# A minibinder for the helical face of a PadR family regulator

The binder covers a group of short helices and the neighbouring strands and loop on a PadR family transcriptional regulator from Bombilactobacillus bombi. This surface mixes exposed tyrosines with many lysines and arginines.

Target sequence: MKGRDVVLGLLNTKSRSGYEIKEIVEDQLAYFFDASIGMIYPTLRNLEKEGKIQKTRVYQTDKPNKNVYTITDSGKKEFAQYLKSPIAQDIYKSDCLMRLYLGTELSDKEITHLIQQELKHKQELLQHLQDSYQDWQSKGMNKRQKITLDYGIATYKAAINALESAKQDLQP

Starting binder, 80 residues: SLEEEAFAFAFKVFEKMPKKMPDIDNPPELKKEFIKALYKNAKNDDELELVDILLKDDGFGDMLDDAFYHYMLALEKRKQ

Every structure, contact and outcome here is computed, and none has been checked by experiment. Each mutant is made from the best design so far and compared with it.

## Aromatic contacts and the binder's helix 3

With F11->W, D62->Y and Y69->W in place, predicted binding falls, and the model cannot place the binder reliably. In the starting design, binder F11 rests against target Y19, K22, I37 and Y41. Binder D62 forms salt bridges with target K55 and R57, and binder Y69 leans on target K66. Tyrosine cannot make those salt bridges and the tryptophans may crowd their sites, but the three effects cannot be separated.

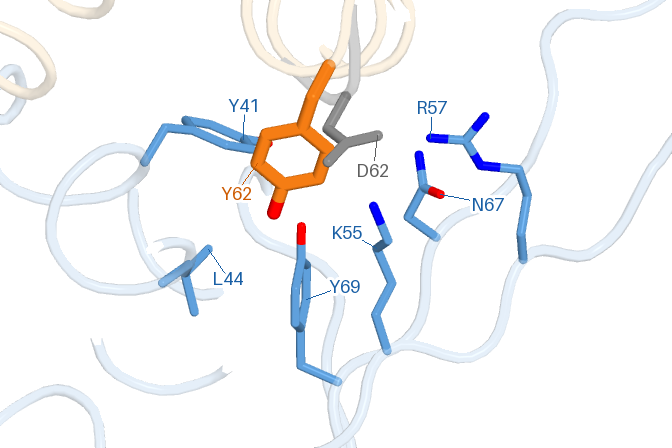
D62->Y laid onto the earlier pose near target Y41, K55 and R57, with the old side chain gray, the new one orange and target residues blue. In every panel, a dashed line is a polar contact in that particular model; the discussion ignores those that don't recur across predictions.

Scoring Y69->G suggests poorer binding, again with an uncertain pose. Glycine removes the ring that lies against target K66 and may also loosen the binder's helix 4.

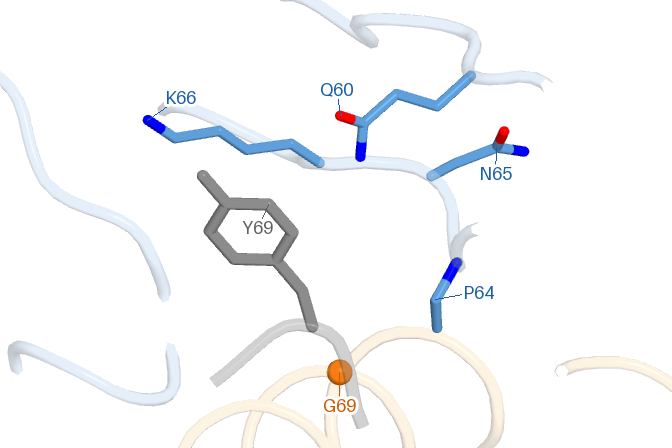
Y69->G laid onto the earlier pose near target P64, N65 and K66.

The replacement D46->K greatly improves predicted affinity. Neither aspartate nor lysine at this helix 3 position touches the target steadily, so the contacts do not explain the gain. An effect on the binder's own fold or charge balance is possible. K46 is carried forward in the new best design so far.

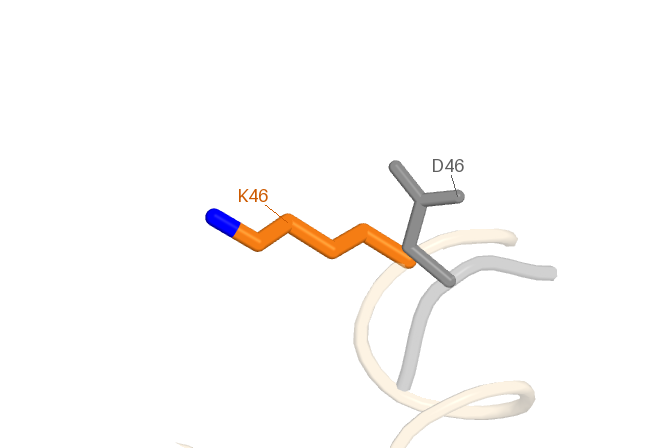
D46->K, with no target residue close enough to be drawn.

## Helix 1 and the acidic loop

With F11->L in place, modelled binding falls sharply, and no dependable pose emerges. Leucine is still hydrophobic, but it probably lacks the broad, flat surface with which phenylalanine spans target Y19, K22, I37 and Y41.

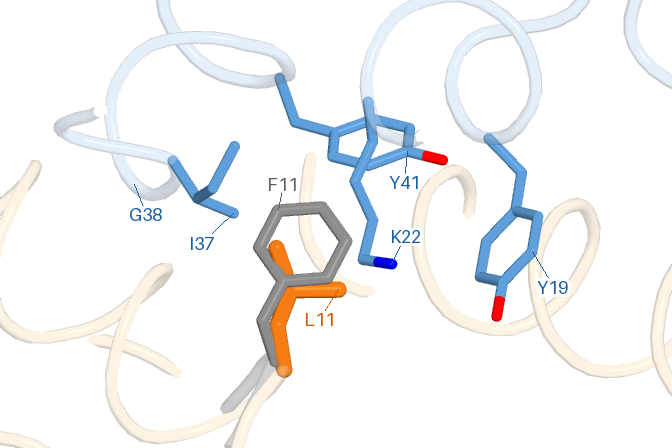
F11->L beside target Y19, K22, I37 and Y41.

Scoring F7->W points to poorer binding. Tryptophan meets the same target residues as phenylalanine: G38, Y41 and P42. Elsewhere, however, binder D62 stops packing against target Y41 and K55, and binder D66 loses its hydrogen bond to the backbone of target G18. The larger ring may nudge helix 4 out of position.

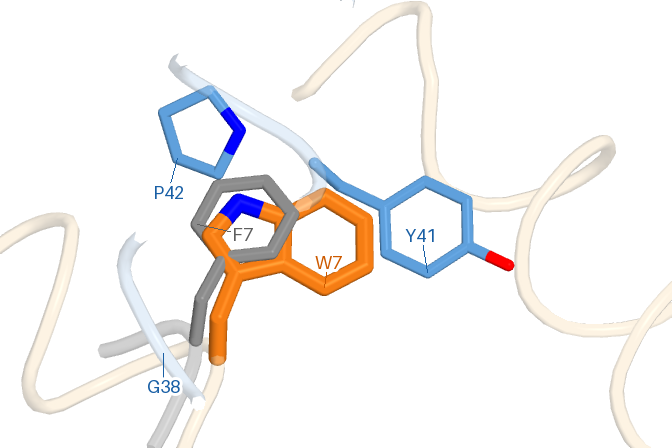
F7->W beside target G38, Y41 and P42.

Together, E3->Q, E4->Y and D57->Y greatly weaken predicted affinity and leave the binder's placement in doubt. Binder E3 and D57 each form a salt bridge with target R45, while binder E4 lies over target G38 and M39. Removing three acids opposite a basic surface is a plausible cause, though no single replacement can be blamed.

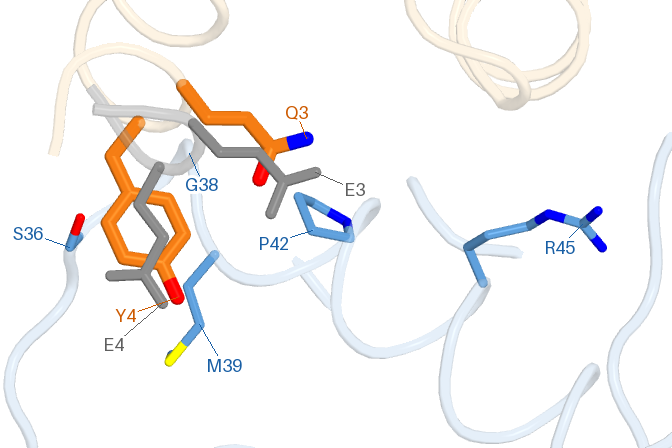
E4->Y and E3->Q near target G38, M39, P42 and R45.

With E4->K in place, computed binding drops. Lysine lies against target G38 and M39 just as glutamate does, so the contacts offer no explanation. A positive charge may simply suit this lysine- and arginine-rich face less well.

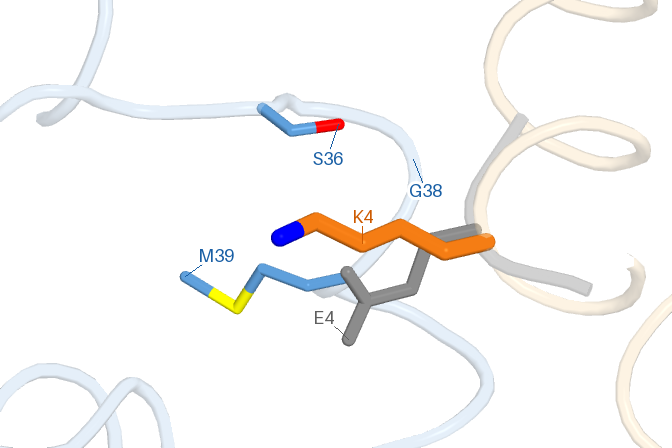
E4->K beside target S36, G38 and M39.

Scoring D58->G with M72->G suggests much poorer binding, and the model finds no convincing arrangement. Binder D58 only grazes target R45 and K49, while binder M72 sits against target P64. The glycines remove a negative charge and a hydrophobic contact and add flexibility, any of which could contribute.

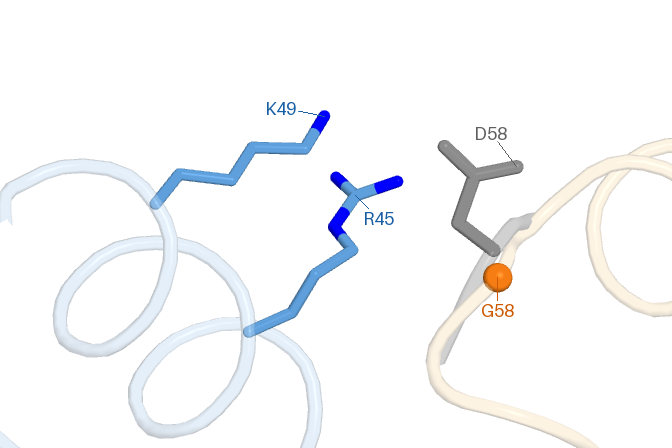
D58->G near target R45 and K49.

## The tyrosine patch and the binder's outer surface

The combination G59->A, M63->F and A67->L improves predicted affinity. Binder G59 hardly reaches target Y41, whereas alanine fits against both Y41 and R45. Binder F63 takes over methionine's contact with target Y41. Binder L67 reaches target Y19, which A67 does not touch steadily in the preceding design. Binder D62 loses its packing on Y41, but fuller cover of the two tyrosines and a stiffer helix plausibly outweigh that. All three replacements are carried forward, with their individual shares unresolved.

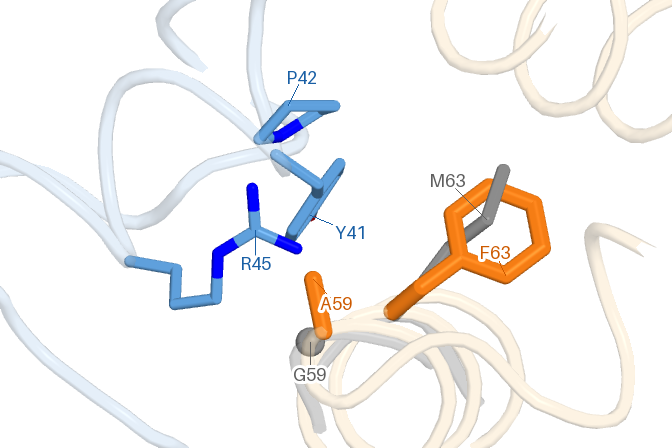
G59->A and M63->F beside target Y41, P42 and R45.

With N44->T and E49->R in place, predicted binding stays about level. Neither binder position has a lasting target contact before or after. A hydrogen bond appears between binder H70 and target Y19 without a clear benefit, and the pair is not kept.

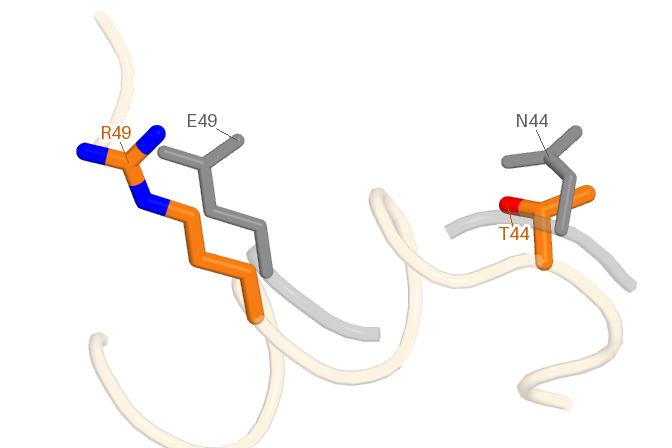
N44->T and E49->R, with no target residue close enough to be drawn.

Scoring A8->D suggests essentially unchanged binding. Alanine just brushes target S36 and G38, while aspartate hydrogen-bonds to S36 and the backbone of G38. Binder D58 also gains contact with target R45, but binder F11 loses contact with target Y19. Gains and losses may cancel, and A8 stays.

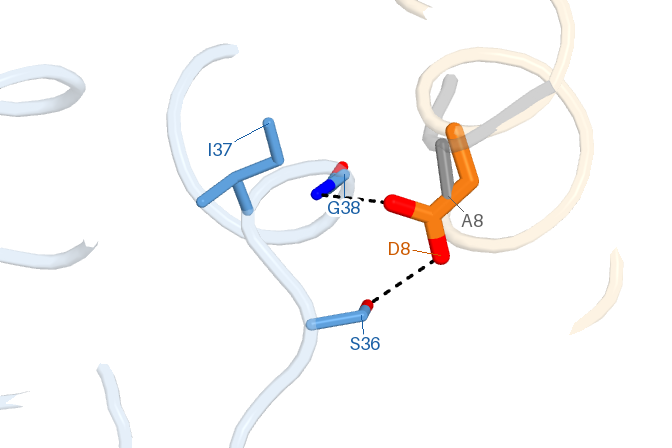
A8->D beside target S36, I37 and G38.

The pair F7->L and A59->Y is predicted to weaken affinity greatly, and the pose becomes unreliable. Leucine removes the ring that covers target G38, Y41 and P42. Tyrosine adds a ring where alanine already meets target Y41 and R45. A gap at the first site, crowding at the second, or both could be responsible.

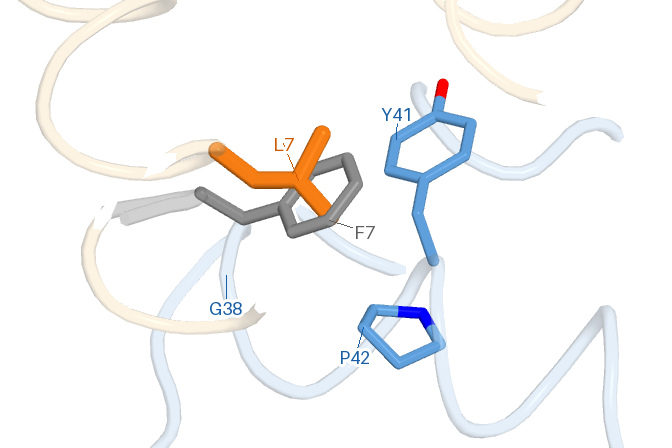
F7->L beside target G38, Y41 and P42.

With F11->V in place, modelled binding falls steeply. Valine touches only target I37, giving up Y19, K22 and Y41. Taken with the leucine mutant, this suggests that the site needs the reach and shape of phenylalanine as well as its hydrophobicity.

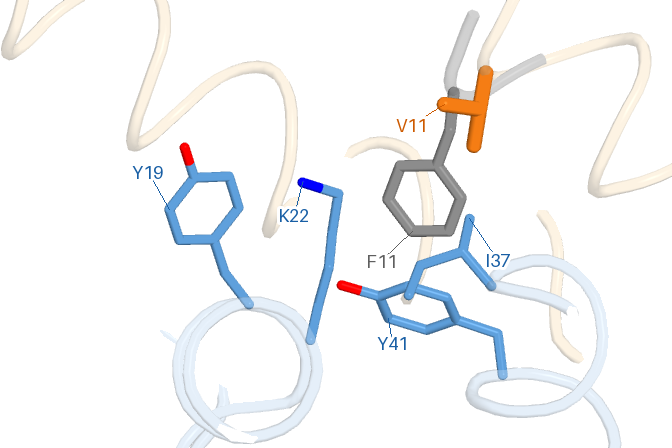
F11->V beside target Y19, K22, I37 and Y41.

Scoring M21->L indicates about the same binding. This binder loop position makes no sustained target contact with either side chain, which fits the lack of effect. M21 stays.

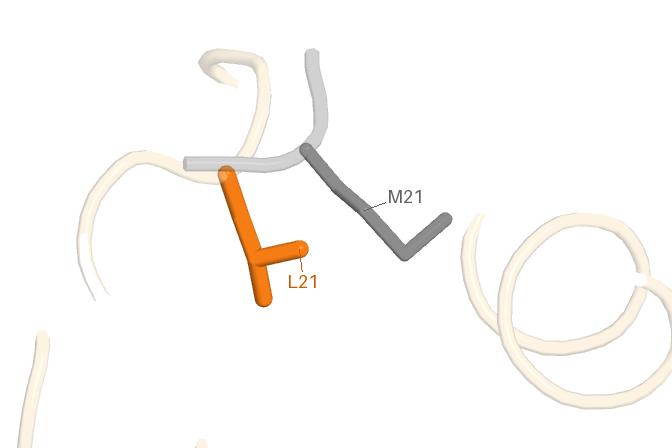
M21->L, with no target residue close enough to be drawn.

## Along helix 4

The reversion F63->M leaves predicted affinity roughly as it is. Both side chains rest on target Y41, so an aromatic ring seems unnecessary here. The earlier gain therefore probably owes more to binder A59, L67 or both. The best design so far keeps F63.

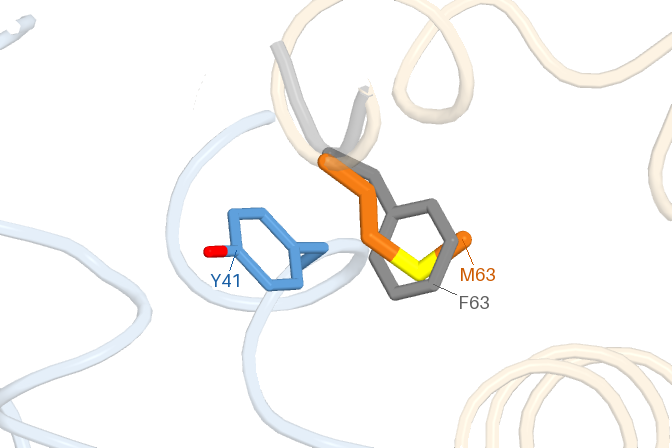
F63->M beside target Y41.

With L48->R and D65->E in place, predicted binding rises. Binder position 48 has no stable target contact with either residue. Binder E65 keeps aspartate's salt bridge to target R57 and, being one carbon longer, also packs against target N65 and hydrogen-bonds to N65 and N67. Binder D58 gains packing and a salt bridge with target R45, while binder D66 loses its hydrogen bond to the backbone of target G18. Glutamate's reach is a plausible reason for the gain, but an indirect effect of R48 cannot be excluded. Both replacements are kept.

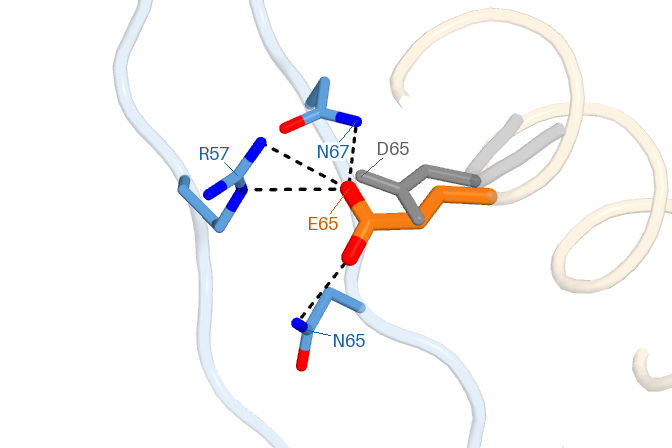
D65->E beside target R57, N65 and N67.

## What the target wants from a binder

The best design overall carries D46->K, L48->R, G59->A, M63->F, D65->E and A67->L. It is predicted to bind far better than the starting design, and its interface is modelled with confidence.

Final binder: SLEEEAFAFAFKVFEKMPKKMPDIDNPPELKKEFIKALYKNAKNDKERELVDILLKDDAFGDFLEDLFYHYMLALEKRKQ

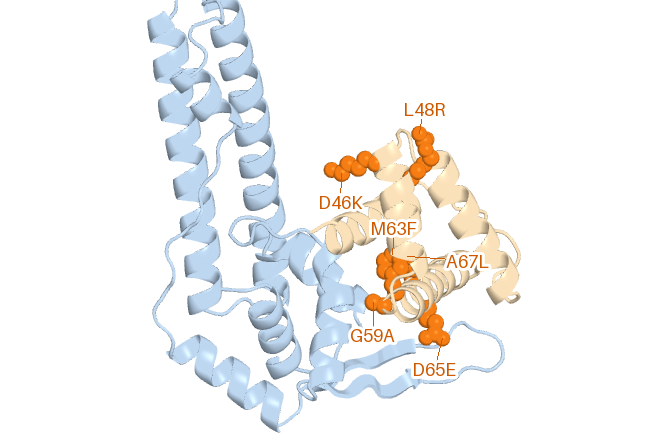
The whole final complex, with the target pale blue, the binder pale orange and the side chains that differ from the start as orange spheres.

The predictions favor a hydrophobic centre built around target Y19 and Y41. Binder positions 7 and 11 do best with phenylalanine. The favored design adds a small alanine at 59, leucine at 67 and a sizeable nonpolar side chain at 63, where phenylalanine and methionine serve about equally. Binder F68, Y69 and M72 extend the cover along the target's loop and strand from K63 to K66.

Around that centre, the predictions favor acids facing the target's basic residues. Binder E3, D57 and D58 surround target R45, binder D62 and E65 engage target R57, and binder E15 and E76 pair with target K22 and K63, respectively. Binder D66 hydrogen-bonds to target Y41 and N67. These roles rest on modelled contacts and some combined replacements, since none of these acids is tested alone. Away from the interface, lysine at binder position 46 is strongly favored, for reasons the contacts do not reveal.

The predictions argue against smaller aliphatic residues at binder position 11, tryptophan at 7, lysine at 4 and glycine at 69. Less certainly, they also disfavor stripping acids from the rim or putting a bulky ring at 59.